User: The target is an Actinomycetes protein-tyrosine-phosphatase.

Target sequence: MTYRVALVCLGNICRSPMAHVVLERRLAEAGLDDRVEVASSGTGDWHVGHPMDPRAAATLSAAGYDPTRHRARTFSTDWYAENDLLLTMDASNYADVVDQAPTVEQARQVRMFREFDPAAGDDHDVPDPYYGGDDGFAEVLAMIERTTEELVARLPDLMDR

Starting antibody Fv, numbered sequentially along each chain: VH: EVQLVESGGGLVQPGGSLRLSCAASGFTIELLSIHWVRQAPGKGLEWVASIHPVTDKAYYADSVKGRFTISADTSKNTAYLQMNSLRAEDTAVYYCARGNRGVDPKSFAYWGQGTLVTVSS VL: DIQMTQSPSSLSASVGDRVTITCRASQSIYDYLAWYQQKPGKAPKLLIYSASSLQSGVPSRFSGSRSGTDFTLTISSLQPEDFATYYCQQYFSLPKFTFGQGTKVEIK

A model of the two together, with the target as the first chain:
Amino acid sequence: MTYRVALVCLGNICRSPMAHVVLERRLAEAGLDDRVEVASSGTGDWHVGHPMDPRAAATLSAAGYDPTRHRARTFSTDWYAENDLLLTMDASNYADVVDQAPTVEQARQVRMFREFDPAAGDDHDVPDPYYGGDDGFAEVLAMIERTTEELVARLPDLMDR
Amino acid sequence: EVQLVESGGGLVQPGGSLRLSCAASGFTIELLSIHWVRQAPGKGLEWVASIHPVTDKAYYADSVKGRFTISADTSKNTAYLQMNSLRAEDTAVYYCARGNRGVDPKSFAYWGQGTLVTVSS
Amino acid sequence: DIQMTQSPSSLSASVGDRVTITCRASQSIYDYLAWYQQKPGKAPKLLIYSASSLQSGVPSRFSGSRSGTDFTLTISSLQPEDFATYYCQQYFSLPKFTFGQGTKVEIK
């Protein structure tokens, strides 16, 4: 059976698609890409069908990733059954997703993405770079790369549960 | 029928402690976050704290962080607000609230009637 | 933190009047805005969620709209039972919910 990881932010044009692309790369490098599938979506719906934000795409491209295949999607209650782990990018995304879970077991599969970041203290948010300058996108990418490295290391144990 | 009933309010001296309860009926609290909102006499509404009863993820307003602890006991269908190191500015009616599952989980569709906390010498 | 600036702070109107109350967010909150009615000694009551969606059981004379960061609550024909204080609330930037300071509606 394929293990399914969902990444969820607000608009699905910055944070969760960047994490989606980076995680897919890390999974391939770890030899896990045939056992783990990644999807991403947003808690809002106003960007549905749009490509990645140009600034996020430029940041990923400069770092050697391919941002071009992303199209924004909206999170729905079907995602609890379709995914084994739901990783939310900030506290607001977490609140939106956890309160819609149909069962207690599915609520427990909703976690903060940066729980896997060894450099995070008590703050597990990936800041929303949408309203900031270009520096915000580089910072977000650094957080994502660090977090996905640890997540991939942890996935074999998560999958055995 | 969904109901939220606060209790535990009263008169307390500055520096004292008080524990508020929010008893839920008509639904199980385990699937939705529970919120505390307060209103000082003659003033507006201020969010205080939130918790998800199953995941235990909790958040606090800066004004109460370190002094108040929100908790939930799903076996009793009740949320709690432990208030320590109380100050005069904590005087307020305290409401618990929740969203409307399947409609809008984050706006506050259900409120209790509130319980008055008075912090005075 | 997101600030919600509500105006007017109070108003007086006659039964049957069209009343508007406005709320401005200090940044984009999309449609994550609610309107509440509160009568003296009572808990707030949700009227509008998602900027313009009418809560179940709320009379159709209440409506909400958005233009950018400006939000409006409209009472198309004021009734005697609409005498209350009205609050807007953002729920976009969690965990910190922010309320407007309130608008008191008095019947002439």

Model: All structures and binding changes here are computed predictions, unconfirmed by measurement.

User: The first round pairs heavy-chain P105V with light-chain L94F. Pro105 grazes target Asp99 and Gln100; Leu94 rests on target Ser92. Keep, cut, or indifferent?

Model: Cut; predicted binding worsens, so the starting design remains the reference. Val105 meets target Asp96 and Asp99, and Phe94 covers target Ala91, Ser92 and Ala95. This broader contact doesn't explain the loss.

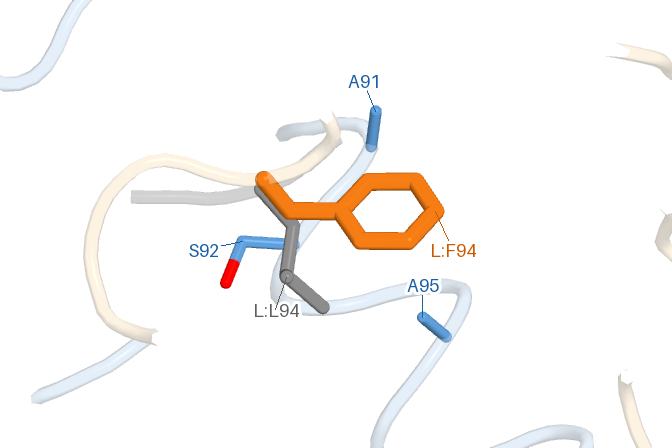
Light-chain L94F beside target Ala91, Ser92 and Ala95, with the old side chain gray, the new orange and the target blue. Only one of the repeated predictions is pictured each time, with dashes for its possible hydrogen bonds; the description keeps to bonds found in a majority of the models.

User: Judge heavy-chain L32R and K106L with light-chain Y32M. Leu32 touches target Asp99, Lys106 salt-bridges target Asp96, and Tyr32 lies against target Leu10 and Trp46. Does binding drop?

Model: Yes, predicted binding drops sharply, with no reliable pose. Losing both a charge pair and aromatic packing may contribute.

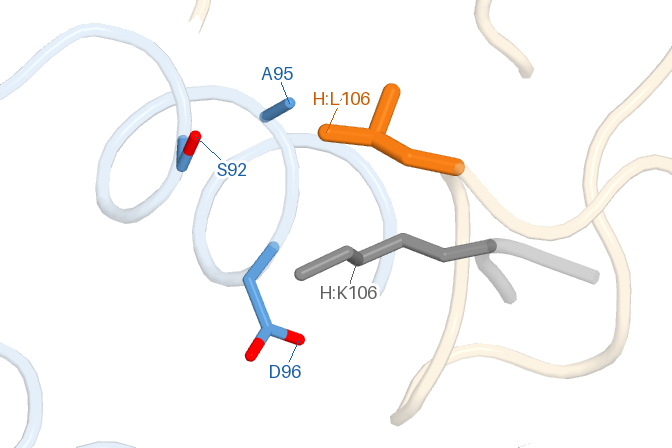
Heavy-chain K106L near target Ser92, Ala95 and Asp96.

User: Do heavy-chain L31V and L32V with light-chain Y30K weaken or strengthen the grip? On the target, Leu31 covers Pro102, Thr103 and Val104, Leu32 meets Asp99, and Tyr30 contacts Leu10 and Trp46 while hydrogen-bonding to Tyr131.

Model: They greatly weaken the predicted grip, leaving placement uncertain. Valines may fall short, and lysine may suit that hydrophobic patch poorly.

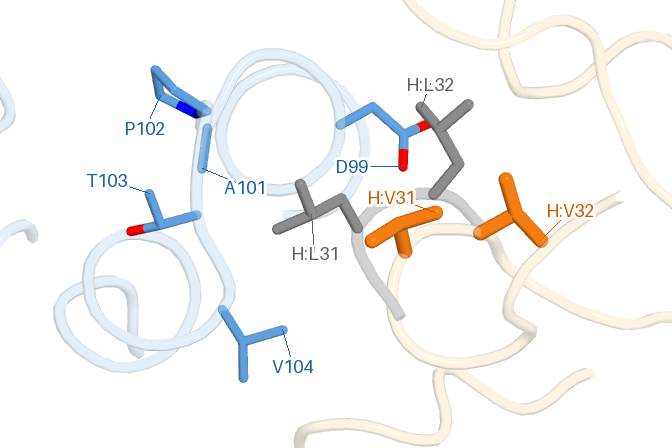
Heavy-chain L31V and L32V near target Asp99 and Pro102 to Val104.

User: Your call on heavy-chain E30D and T55S with light-chain Y30Q? Glu30 touches target Val104, Thr55 hydrogen-bonds to target Tyr94, and Tyr30 holds its hydrophobic patch.

Model: Cut; predicted binding is far worse, and no dependable pose emerges. Glutamine can hydrogen-bond but lacks the ring, which may matter beside target Trp46.

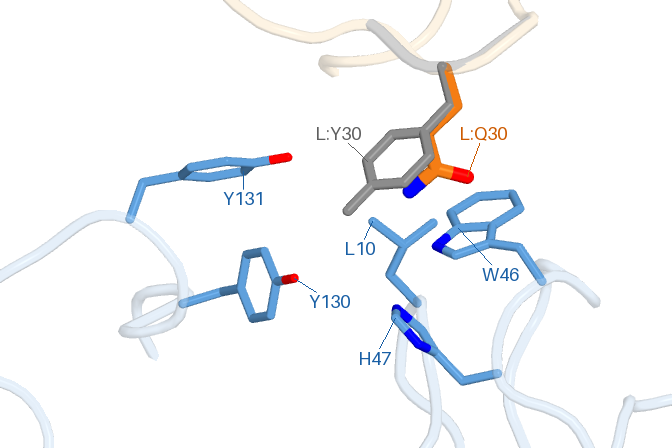
Light-chain Y30Q, overlaid on the reference pose, near target Leu10, Trp46 and Tyr131.

User: Does binding drop with heavy-chain L32H and K57E plus light-chain L94E? The originals touch target Asp99, Tyr94 and Ser92, respectively.

Model: Yes, steeply in the prediction, with the pose unresolved. Added negative charge may be unwelcome near target Asp96 and Asp99.

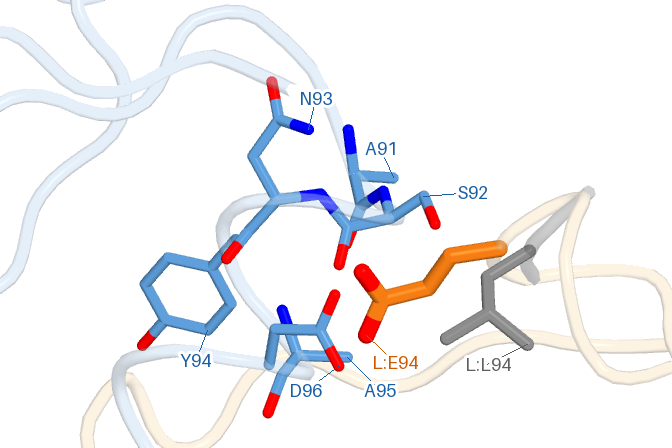
Light-chain L94E, overlaid on the reference pose, near target Ser92, Ala95 and Asp96.

User: Weaker or stronger with heavy-chain Y59R and light-chain F92L and L94Y? Tyr59 touches target Ala91; Phe92 contacts target Leu10 and makes a backbone hydrogen bond to target Ser92, where Leu94 rests.

Model: Neither; the predicted grip is essentially unchanged, and the reference stays. Arg59 only brushes target Ala91, Leu92 keeps the packing without the bond, and Tyr94 spans target Ala91, Ser92 and Ala95. Gains and losses may cancel.

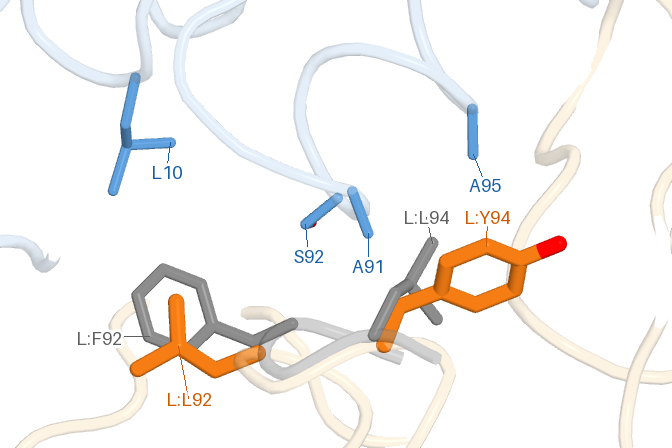
Light-chain L94Y and F92L beside target Leu10, Ala91, Ser92 and Ala95.

User: Keep or cut heavy-chain T55V with light-chain Y30L? The old side chains hydrogen-bond to target Tyr94 and Tyr131, respectively.

Model: Cut; predicted binding worsens, without a trustworthy pose. Both replacements remove a hydroxyl, so hydrophobic bulk alone may be insufficient.

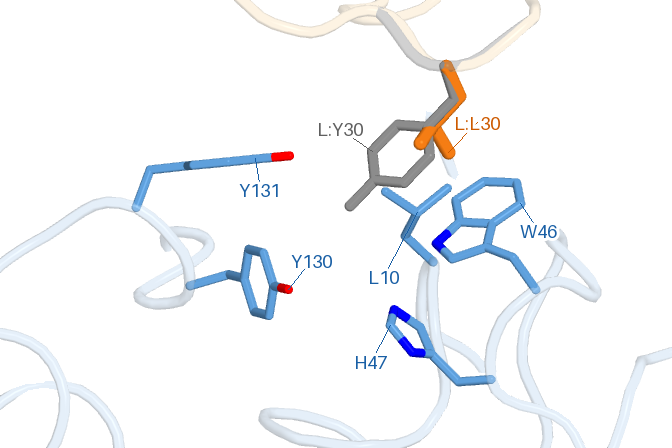
Light-chain Y30L, overlaid on the reference pose, near target Leu10, Trp46 and Tyr131.

User: Judge heavy-chain S33Y and K106E with light-chain L94S. Ser33 hydrogen-bonds to target Asp99, Lys106 pairs with target Asp96, and Leu94 touches target Ser92. Does binding drop?

Model: Yes, predicted binding falls heavily, and placement is unclear. Tyrosine may crowd serine's spot, while glutamate could repel the target's aspartates.

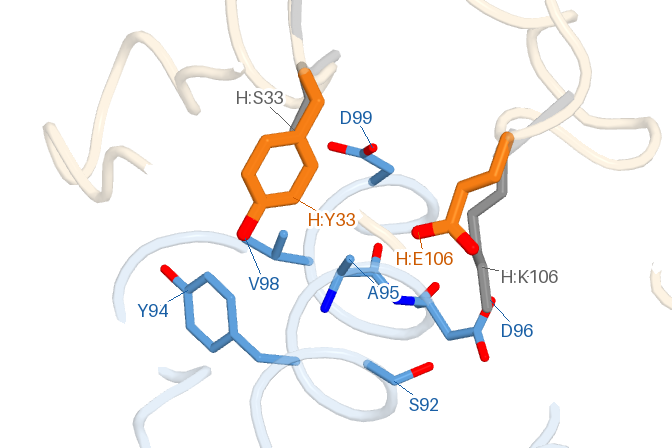
Heavy-chain S33Y and K106E, overlaid on the reference pose, near target Asp96 and Asp99.

User: How do heavy-chain V54F and T55E with light-chain Y30R affect the grip? On the target, Val54 contacts Val104 and Arg108, Thr55 bonds to Tyr94, and Tyr30 engages Leu10, Trp46 and Tyr131.

Model: The modelled grip is much weaker, with no settled pose. Crowding is plausible, as is losing Tyr30 again, though neither is isolated.

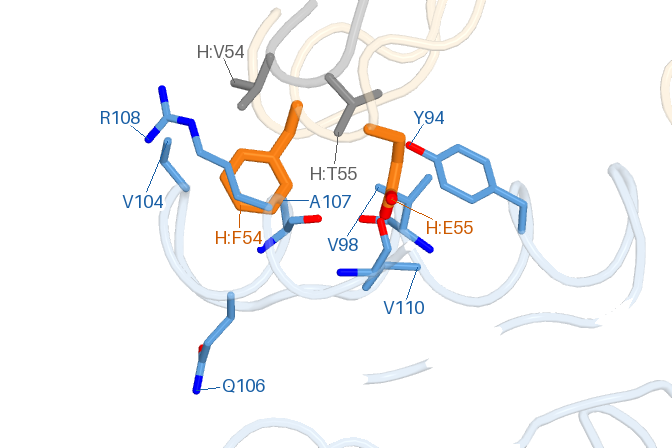
Heavy-chain V54F and T55E, overlaid on the reference pose, near target Tyr94, Val104 and Arg108.

User: Your call on heavy-chain P105S and K106Q? Pro105 skims target Asp99 and Gln100; Lys106 salt-bridges target Asp96.

Model: Cut; predicted binding worsens greatly, and the pose is doubtful. In this setting, losing proline's rigidity along with the charge pair may unsettle CDR-H3.

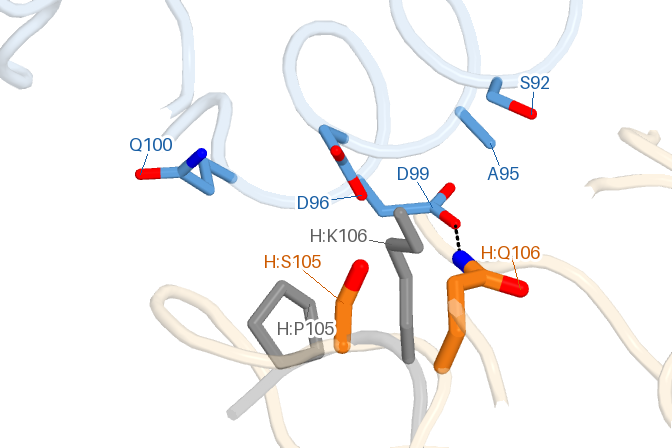
Heavy-chain K106Q and P105S near target Asp96, Asp99 and Gln100.

User: Does binding drop with heavy-chain L31T and light-chain S28R? Leu31 covers target Pro102 to Val104; Ser28 touches and hydrogen-bonds to target Tyr131.

Model: Yes, a large drop is predicted, with no convincing placement. Threonine offers less hydrophobic surface, and arginine may overfill serine's position.

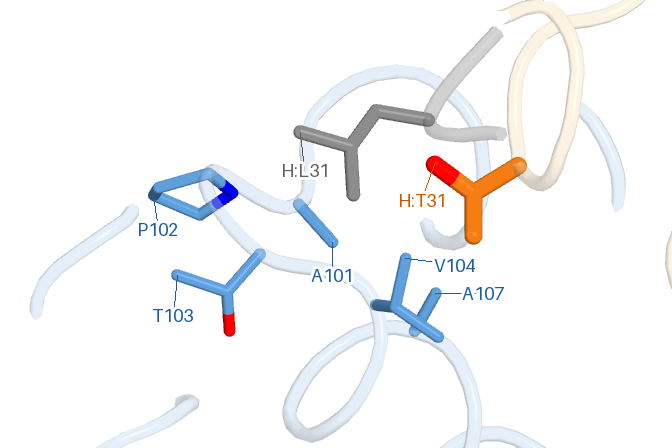
Heavy-chain L31T near target Pro102, Thr103 and Val104.

User: Weaker or stronger with heavy-chain L31Y and light-chain F92L? Leu31 sits on that same stretch; Phe92 engages target Leu10 and Ser92.

Model: Far weaker in the prediction, with an uncertain pose. F92L also appears in the neutral sixth round, so suspicion leans toward the bulky Tyr31.

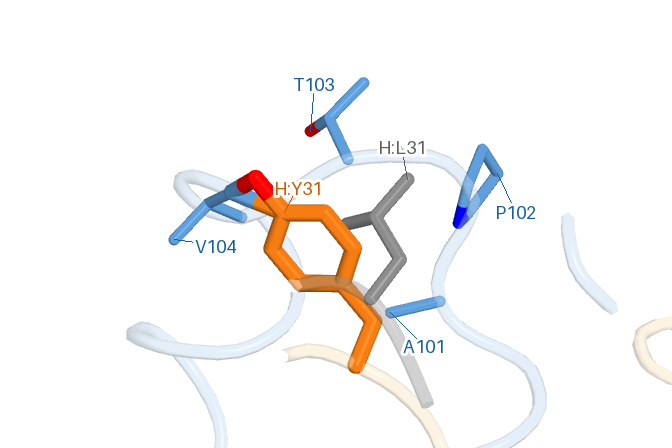
Heavy-chain L31Y near target Pro102, Thr103 and Val104.

User: Keep or cut heavy-chain K57F, R101K and K106Q? Lys57 lies against target Tyr94, Arg101 hydrogen-bonds to target Ala101's backbone, and Lys106 pairs with target Asp96.

Model: Keep; predicted binding improves, making this the reference. Phe57 contacts target Ala91, Tyr94 and Met112, though heavy-chain Tyr59 leaves Ala91. Lys101 bonds to the backbone of target Asp99 and Ala101, and Gln106 hydrogen-bonds to Asp99. Aromatic packing and new bonds may together outweigh the lost salt bridge.

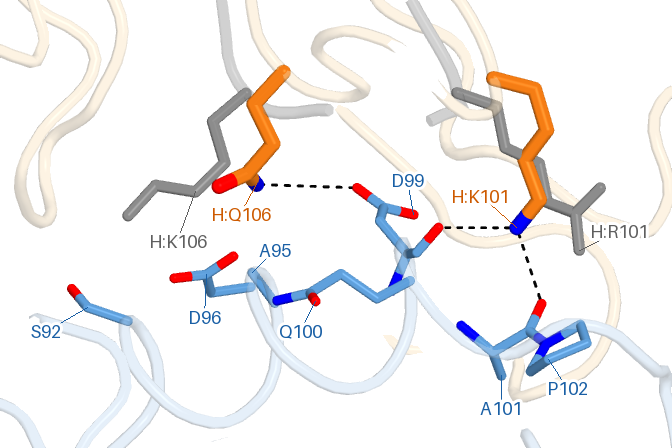
Heavy-chain K106Q and R101K near target Asp96, Asp99 and Ala101.

User: Judge heavy-chain V54A and P105S on that reference. Val54 contacts target Val104 and Arg108; Pro105 now rests on target Asp99. Does binding drop?

Model: No, predicted binding climbs, and this becomes the reference. Ala54 makes a backbone hydrogen bond to target Arg108. Ser105 and heavy-chain His52 hydrogen-bond to target Asp99, while heavy-chain Ser33 loses its backbone bond there. His52 also gains packing on target Tyr94 and Ala95, perhaps because alanine lets CDR-H2 settle closer. P105S with K106Q fares badly in round ten, so context evidently matters.

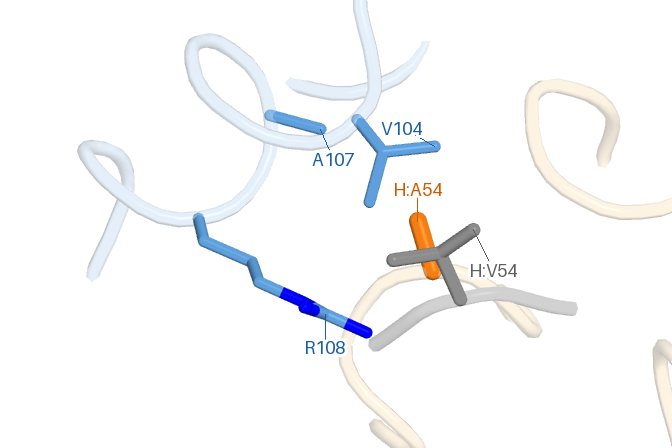
Heavy-chain V54A beside target Val104, Ala107 and Arg108.

User: Weaker or stronger with heavy-chain E30L, I34M and D104P? Glu30 touches target Val104; the others make no lasting contact.

Model: Weaker in the prediction, so the reference stays. Leu30 still touches target Val104, while Met34 and Pro104 remain off the target. Heavy-chain Ser33 regains its backbone bond, but His52 loses its recent gains, suggesting an indirect loop shift.

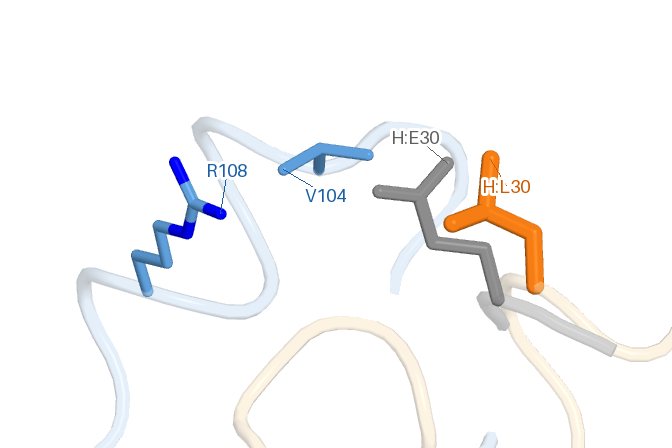
Heavy-chain E30L beside target Val104 and Arg108.

User: Your call on heavy-chain A54E and G102H with light-chain Y32F? Ala54's backbone bonds to target Arg108, Gly102 grazes target Asp99 and Gln100, and Tyr32 contacts target Trp46.

Model: Cut; predicted binding is much worse, with no credible pose. Glutamate might pair with arginine, but enlarging Ala54 and Gly102 could crowd the interface.

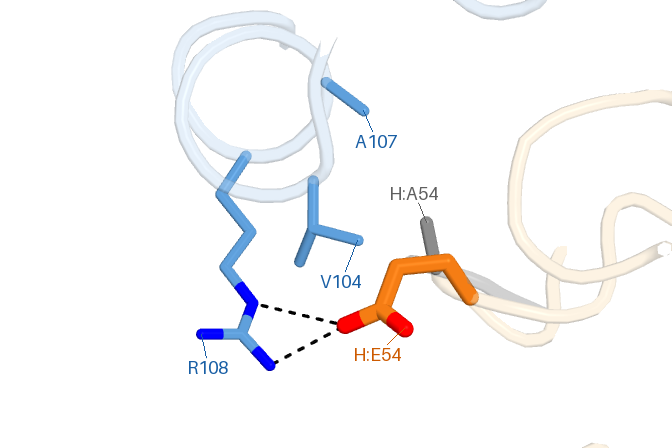
Heavy-chain A54E near target Val104, Ala107 and Arg108.

User: Which design is best overall, and what does this target want?

Model: Round fourteen's, carrying heavy-chain V54A, K57F, R101K, P105S and K106Q. Its predicted binding is far better than the start's, with moderate confidence in the interface.

Final sequence: VH: EVQLVESGGGLVQPGGSLRLSCAASGFTIELLSIHWVRQAPGKGLEWVASIHPATDFAYYADSVKGRFTISADTSKNTAYLQMNSLRAEDTAVYYCARGNKGVDSQSFAYWGQGTLVTVSS VL: DIQMTQSPSSLSASVGDRVTITCRASQSIYDYLAWYQQKPGKAPKLLIYSASSLQSGVPSRFSGSRSGTDFTLTISSLQPEDFATYYCQQYFSLPKFTFGQGTKVEIK

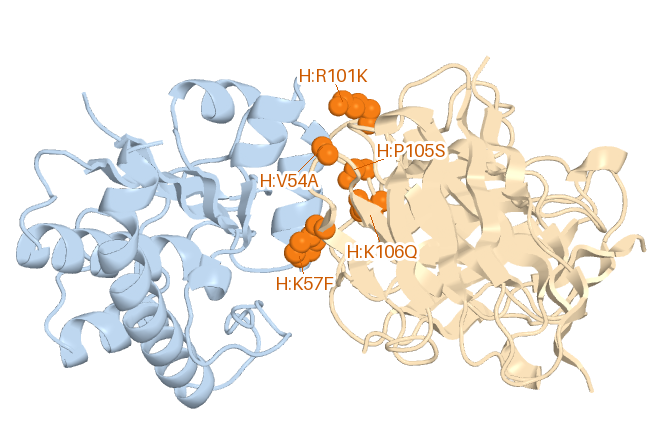
The final complex, with the target pale blue, the binder pale orange and changed side chains as orange spheres.

The predictions favor neutral hydrogen-bond partners around target Asp99, supplied by heavy-chain His52, Ser105 and Gln106, with Lys101 reaching target Ala101's backbone. They also favor heavy-chain Phe57 against target Tyr94 and Met112, a small Ala54 beside target Arg108, Thr55's hydroxyl toward target Tyr94, and a medium hydrophobic Leu31 on target Thr103 and Val104.

On the light chain, they favor keeping aromatic Tyr30 and Tyr32 at the target's Leu10 and Trp46 patch, and small Ser28 beside target Tyr131. Light-chain positions 92 and 94 appear to tolerate some exchange of leucine and aromatics.

They disfavor added acids near the target's aspartates, bulk at heavy-chain 33 or 54, and replacing heavy-chain Leu31, Leu32, Thr55 or light-chain Tyr30. Every round combines replacements, so these individual preferences remain inferences.